# Side chains at the interface of a minibinder and a DUF2294 protein

The surface covered by the binder lay on a bacterial DUF2294 domain-containing protein. It ran from loops with exposed backbone groups onto helices that mixed hydrophobic side chains with acidic ones. The binder, a 63-residue minibinder, met it mainly with its first and second helices.

Target sequence: MENSSHFEEEKKTIAHFAGIFLKQEFGFPPKSLKVLMDHDLVVIRVDNFLSPAEIEMGKEKRDTSLIHEMYSNLFNKVKSSLVDRINQITSKKTISSEISINIETRVLIMTFFLFTNLIEKE

Starting binder sequence: MTFEKFKRIFSKGVKSKDKDDLKRNASSFVRFYPLNPKKFTKEEIKELKEIYKELLKKIKEKE

Every structure and binding outcome described here was computed, and none was measured.

Binder helix 1 faced the target's A53, E56, M57, E60 and D63. Helix 2 stretched from the target loop around F49 and S51 to a hydrophobic patch containing L66, M70 and L74. Each variant was made from the incumbent, the best design up to that point, and compared with it. Substitutions always refer to the binder.

## The target loop and the neighboring acidic helix

The first variant combined F10→Y and R24→F. Binder F10 had rested on target A53 and M57, while R24 had hydrogen-bonded to the backbone of target N48 and F49 and lain against S51. The variant scored below the starting design. Y10 kept the same partners, and F24 spread over target G27, F28, P29, F49, L50 and S51. A phenyl ring cannot replace arginine's hydrogen bonds, which may explain the loss, although the substitutions were not separated.

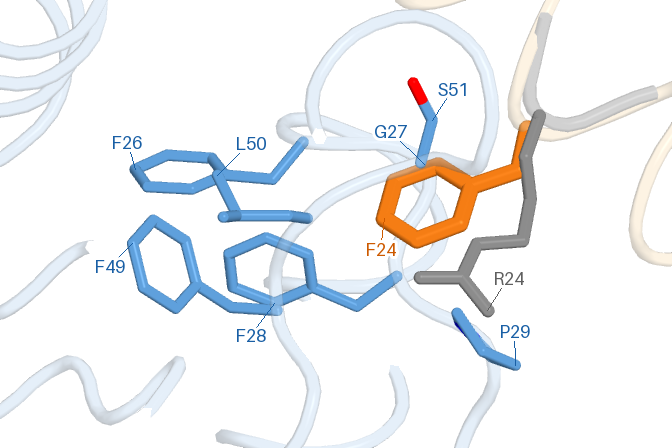
R24→F beside target F28, P29, F49 and S51, with the old side chain gray, the new one orange and target residues blue. Only one of the repeated predictions is pictured each time, with dashes for its possible hydrogen bonds; the text follows the consensus of the predictions, so the two can differ.

K5→R changed a helix 1 lysine that had formed salt bridges with target E60 and D63. This variant was predicted to bind better and became the incumbent. R5 kept the D63 bridge, lay against E60 and added hydrogen bonds to the backbone of target E56 and M57. Arginine's broad guanidinium group probably helped by engaging an acid and the backbone at once.

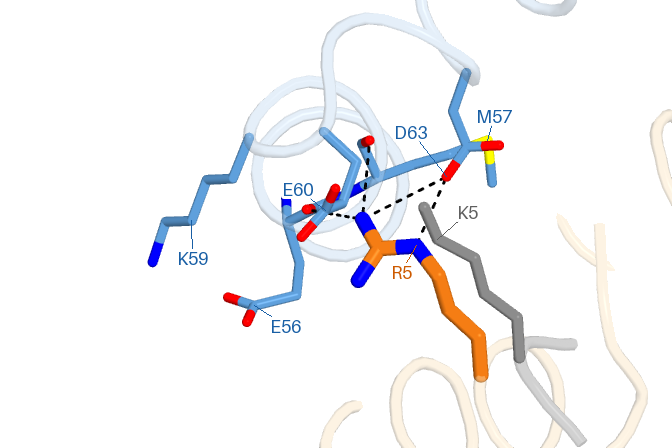
K5→R among target E56, M57, E60 and D63.

D21→T and N25→D came together in helix 2. Both original residues had touched target P52, and N25 had also contacted A53 and hydrogen-bonded to its backbone. The variant scored about level with the incumbent and was not kept. T21 still touched P52, while D25 retained only the backbone bond. Elsewhere, binder R24 lost backbone hydrogen bonds and binder K12 gained packing against target E56, so small gains and losses may have cancelled.

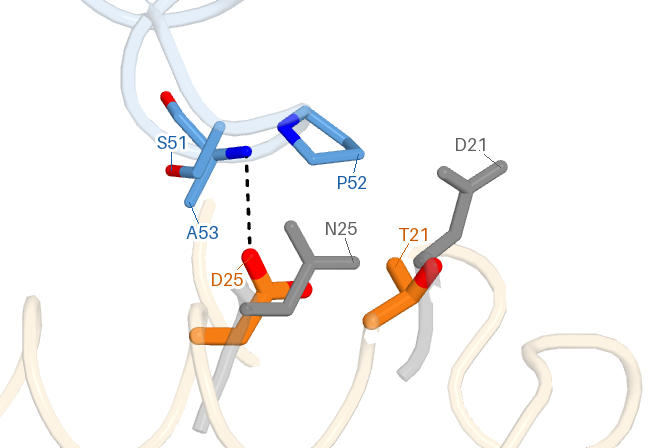
D21→T and N25→D near target S51, P52 and A53.

## The hydrophobic patch around target M70

N25→D was then paired with F32→L. Binder N25 had sat on target P52 and A53, and F32 had covered target E54, M57, L66, I67 and M70. The pair was superior by the score, and both substitutions were carried forward. D25 kept the asparagine's contacts and added a hydrogen bond to target S51, while binder S28 lost its bond to that serine. L32 touched only M57, L66 and M70. Aspartate suits the start of a helix, where target A53 sat, and leucine may have fitted the patch more easily than a rigid ring. Neither could be credited alone.

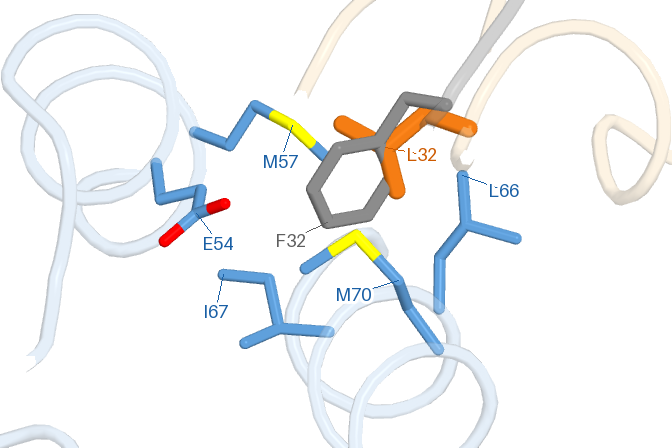
F32→L against target E54, M57, L66, I67 and M70.

L35→Q replaced a helix 2 leucine that now lay on target E69 and M70. Predicted binding was far worse. Q35 only grazed target L66, and binder R24 and R31 each lost a hydrogen bond to target backbone, although R31 found new partners in target E54 and Y71. The polar amide probably covered the methionine poorly, letting the helix shift.

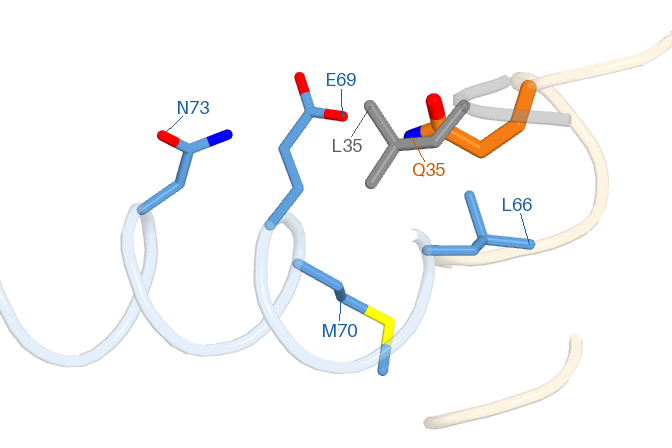
L35→Q near target L66, E69, M70 and N73.

R31→L altered the same helix one turn earlier, where arginine had hydrogen-bonded to the backbone of target E25 and packed against M70 and L74. This variant scored below the incumbent. Leucine preserved the packing but could not make the hydrogen bond. The position therefore seemed to use both parts of arginine, its hydrocarbon stem and its polar tip.

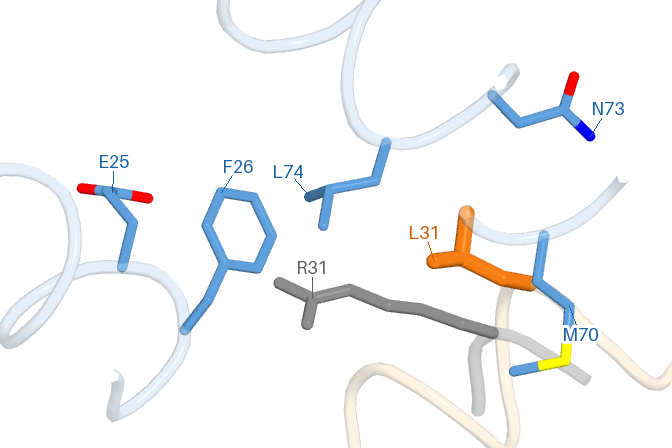
R31→L beside target E25, F26, M70 and L74.

The next variant joined D21→T, at the contact with target P52, to L35→Y, at the contact with target E69 and M70. By the score it was far inferior. T21 stayed on P52, and Y35 kept leucine's partners while reaching target N73. However, binder D25 lost its bond to target S51, and binder I9 came away from target E56. The bulky ring may have displaced the binder, since T21 had earlier appeared in a neutral pair, but that comparison did not isolate the tyrosine.

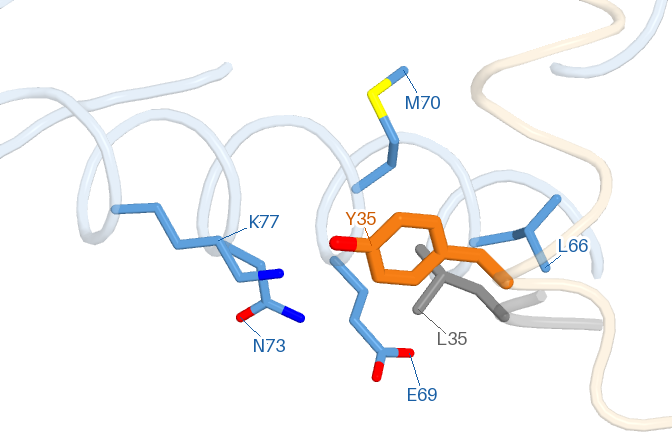
L35→Y with target L66, E69, M70 and N73.

D25→R and L35→K put positive charges at two separate sites. Binder D25 had hydrogen-bonded to target S51 and the A53 backbone, and L35 had covered target E69 and M70. The variant scored far below the incumbent. No reliable bound arrangement emerged, so its contacts could not be read. Arginine is a poor substitute for a hydrogen-bond acceptor, and lysine brought charge to a partly hydrophobic site; either could have been responsible.

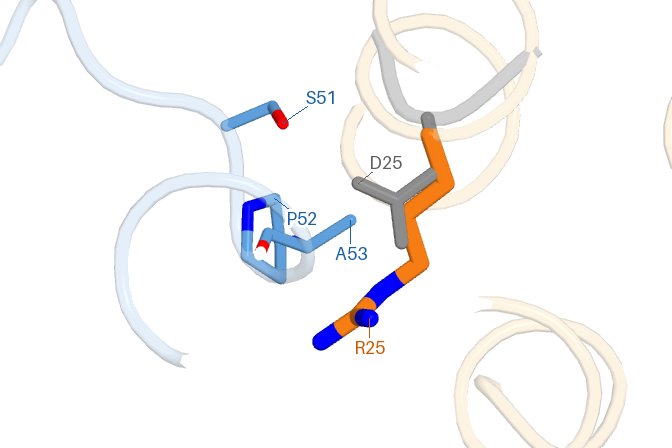
D25→R near target S51, P52 and A53, with the variant overlaid on the earlier design's pose.

## Target glutamates from E54 to E60

R5→Y was accompanied by I51→V. Binder R5 had engaged target E60, D63 and the backbone of E56 and M57, whereas I51, in helix 3, had no consistent target contact. The variant was predicted to bind better and took over as the incumbent, carrying both substitutions. Y5 packed against target M57, E60 and R62 and hydrogen-bonded to E60. The backbone of binder M1 gained a bond to target D63, and binder R8 gained a salt bridge with E60, despite also approaching the like-charged target R62. Tyrosine's mix of packing surface and hydroxyl was a plausible cause, though V51, still without a target partner, might have acted through the fold.

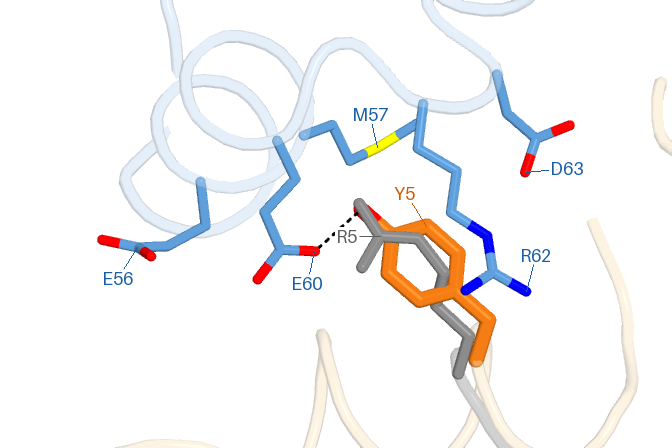
R5→Y among target M57, E60, R62 and D63.

R8→H and S28→K followed. Binder R8 had paired with target E60 close to R62, and S28 had sat against target E54 and hydrogen-bonded to it. This combination was far inferior by the score. The model could not place the binder with confidence. Histidine, shorter and mostly uncharged, would weaken the salt bridge, while lysine may have been too long for the serine's space despite the nearby acid. Their effects could not be told apart.

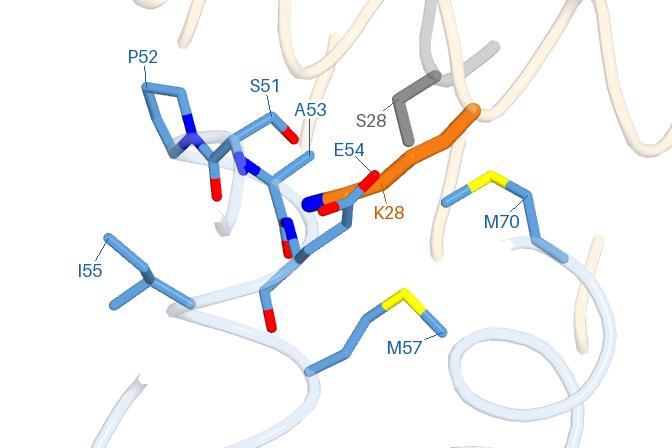
S28→K near target S51, E54, M57 and M70, with the variant overlaid on the earlier design's pose.

## The target loop at F49 and the rim near L66

Y5→E and R24→M changed both contacting helices. Binder Y5 had lain on target M57, E60 and R62, and R24 had hydrogen-bonded to the backbone of target F49 and L50 beside S51. The model predicted worse binding. E5 made no lasting contact, M24 merely packed on target F28 and S51, and binder M1 lost its bond to target D63. Repulsion of glutamate by the target's acids and methionine's inability to donate hydrogen bonds could both have contributed.

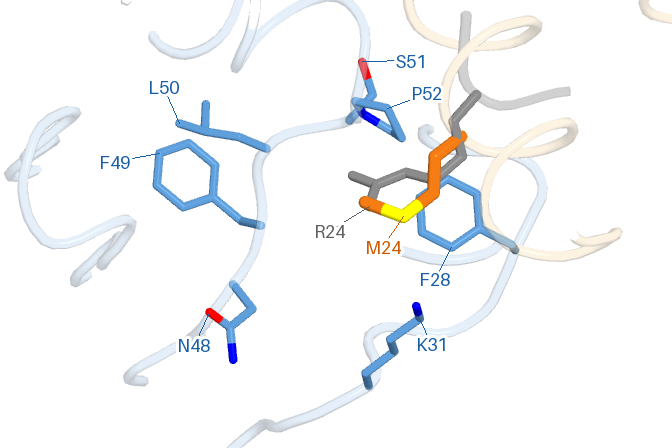
R24→M beside target F28, F49, L50 and S51.

R24→W and D25→L replaced the neighboring binder residues that had hydrogen-bonded to the target from F49 to A53. The variant fell far below the incumbent in score. Its position on the target was too uncertain to interpret. Two largely hydrophobic side chains probably left the polar groups of this stretch without suitable partners.

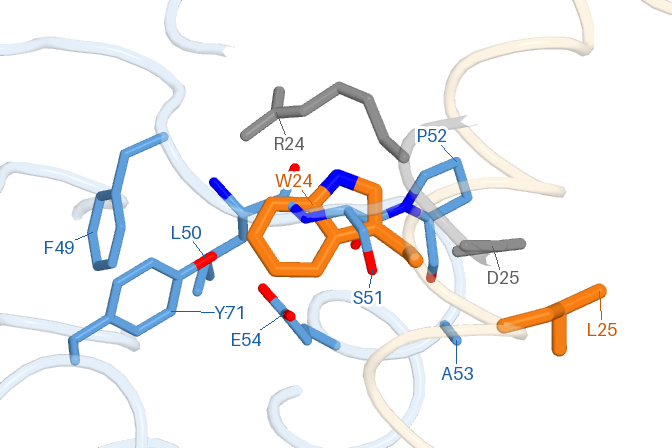
R24→W and D25→L near target F49, L50, S51, P52 and A53, with the variant overlaid on the earlier design's pose.

R24→T, made alone, exchanged the arginine bonded to the backbone of target F49 and L50 for a short polar residue. It was predicted to bind far worse. Again no dependable pose was found. Threonine can donate a hydrogen bond but probably could not reach the loop, suggesting that polarity alone was insufficient.

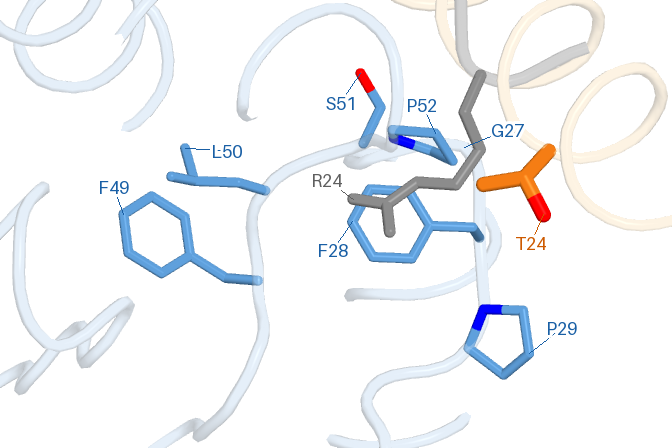
R24→T near target F28, P29, F49, L50 and S51.

M1→Y and N36→F introduced aromatic rings into binder loops. M1 had packed on target M57, D63 and L66 and bonded to D63 through its backbone, while N36 had only brushed L66. The score placed this variant far below the incumbent. Neither ring held a steady contact. Binder Y5 lost its bond to target E60, and binder F6 and L35 met target L66 while P37 left it. The rings may have rearranged this rim, with their separate shares unknown.

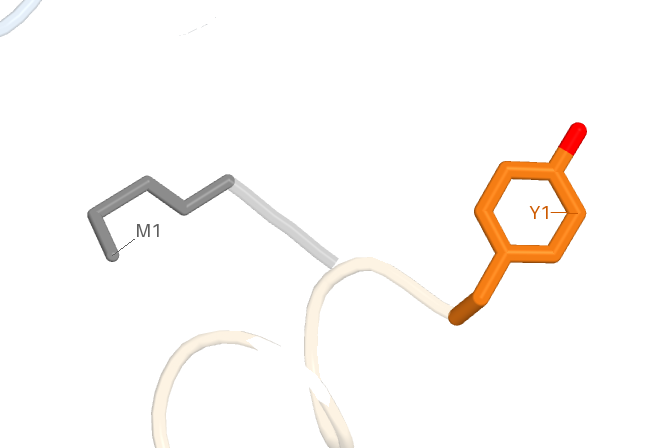
M1→Y, with the old binder overlaid on the new pose and no target residue near enough to draw.

R24→W then appeared on its own, replacing the arginine that lay on target S51 and bonded to the F49 and L50 backbone. It was far inferior to the incumbent by the score. W24 packed broadly over target F28, P29 and F49 through P52, but the backbone hydrogen bonds were gone, and binder K17 left P52. As with phenylalanine, wider contact apparently did not compensate for losing those bonds.

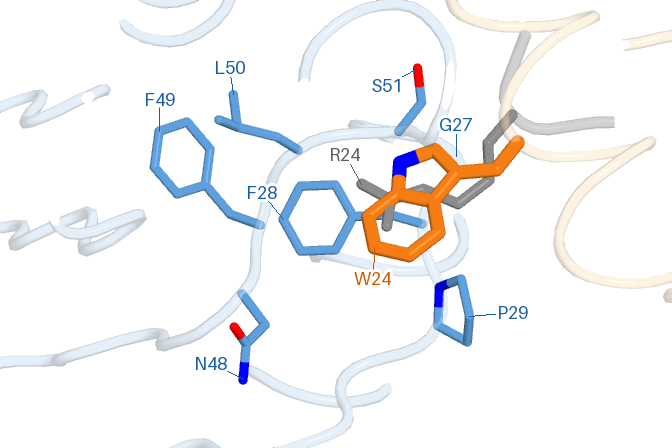
R24→W against target F28, P29, F49, L50 and S51.

P37→M changed the binder loop after helix 2, where proline had rested on target L66. The prediction was for far worse binding. M37 found no stable partner, binder M1 lost its bond to target D63, and binder L35 lost contact with target E69. Proline restricts backbone motion, so it may have held this region in shape as well as touching the target.

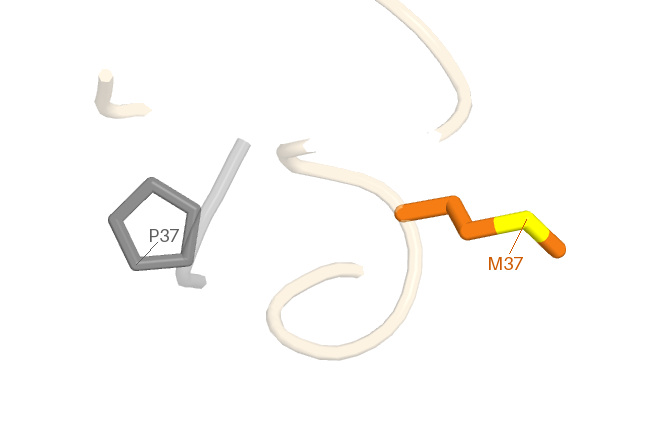
P37→M, with the old binder overlaid on the new pose and no target residue near enough to draw.

R24→Y was combined with D25→G, at the binder positions that had bonded to target F49, L50, S51 and A53. This variant scored far below the incumbent. The binder adopted a different pose, in which neither new residue steadily touched the target. Losing the hydrogen bonds probably removed an anchor, and glycine may also have loosened helix 2.

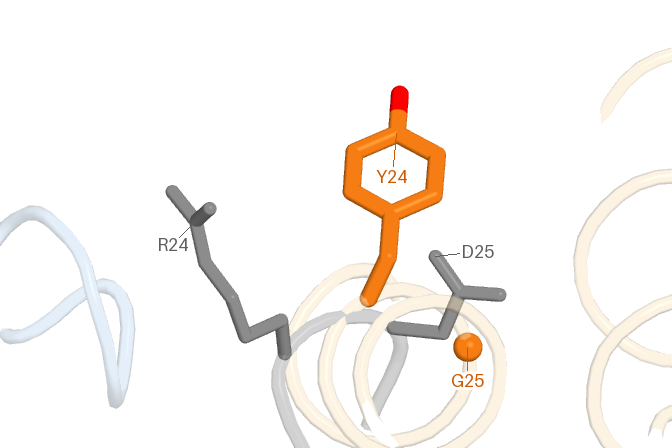
R24→Y and D25→G, with the old binder overlaid on the new pose and no target residue near enough to draw.

## The whole interface

The best design overall was the variant that introduced R5→Y and I51→V. Relative to the start it carried K5→Y, N25→D, F32→L and I51→V. It was predicted to bind far better than the starting design, and its interface was modelled with confidence.

Final binder sequence: MTFEYFKRIFSKGVKSKDKDDLKRDASSFVRLYPLNPKKFTKEEIKELKEVYKELLKKIKEKE

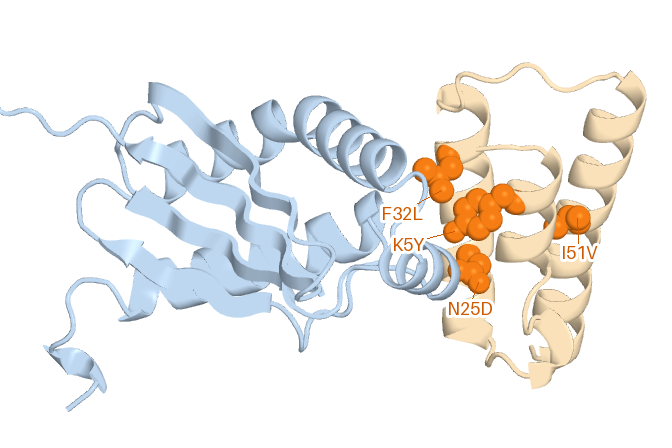
The final complex, with the target pale blue, the binder pale orange and side chains that differ from the start shown as orange spheres.

The predictions favored polar anchors on either side of a compact hydrophobic contact. The clearest was binder R24, a long hydrogen-bond donor reaching the backbone of target F49 and L50; every variant that replaced it scored lower. Beside it, D25 suited target S51 and the start of the helix at A53, and a small S28 met target E54, though the evidence for both came from paired substitutions. Binder R31 supplied packing along with another backbone bond.

Over target M57, L66 and M70, the models favored leucines at binder positions 32 and 35, with M1 and P37 at the rim. Near target E60, binder position 5 did best with a large side chain able to pack and donate a hydrogen bond, tyrosine in the best design, while R8 and K12 paired with target acids.

The predictions argued against trading backbone hydrogen bonds for hydrophobic bulk, shortening position 24, making position 35 polar or replacing P37. Less certainly, they disfavored an acid at position 5, long basic residues at 25 or 28, and aromatic rings at 1, 35 or 36.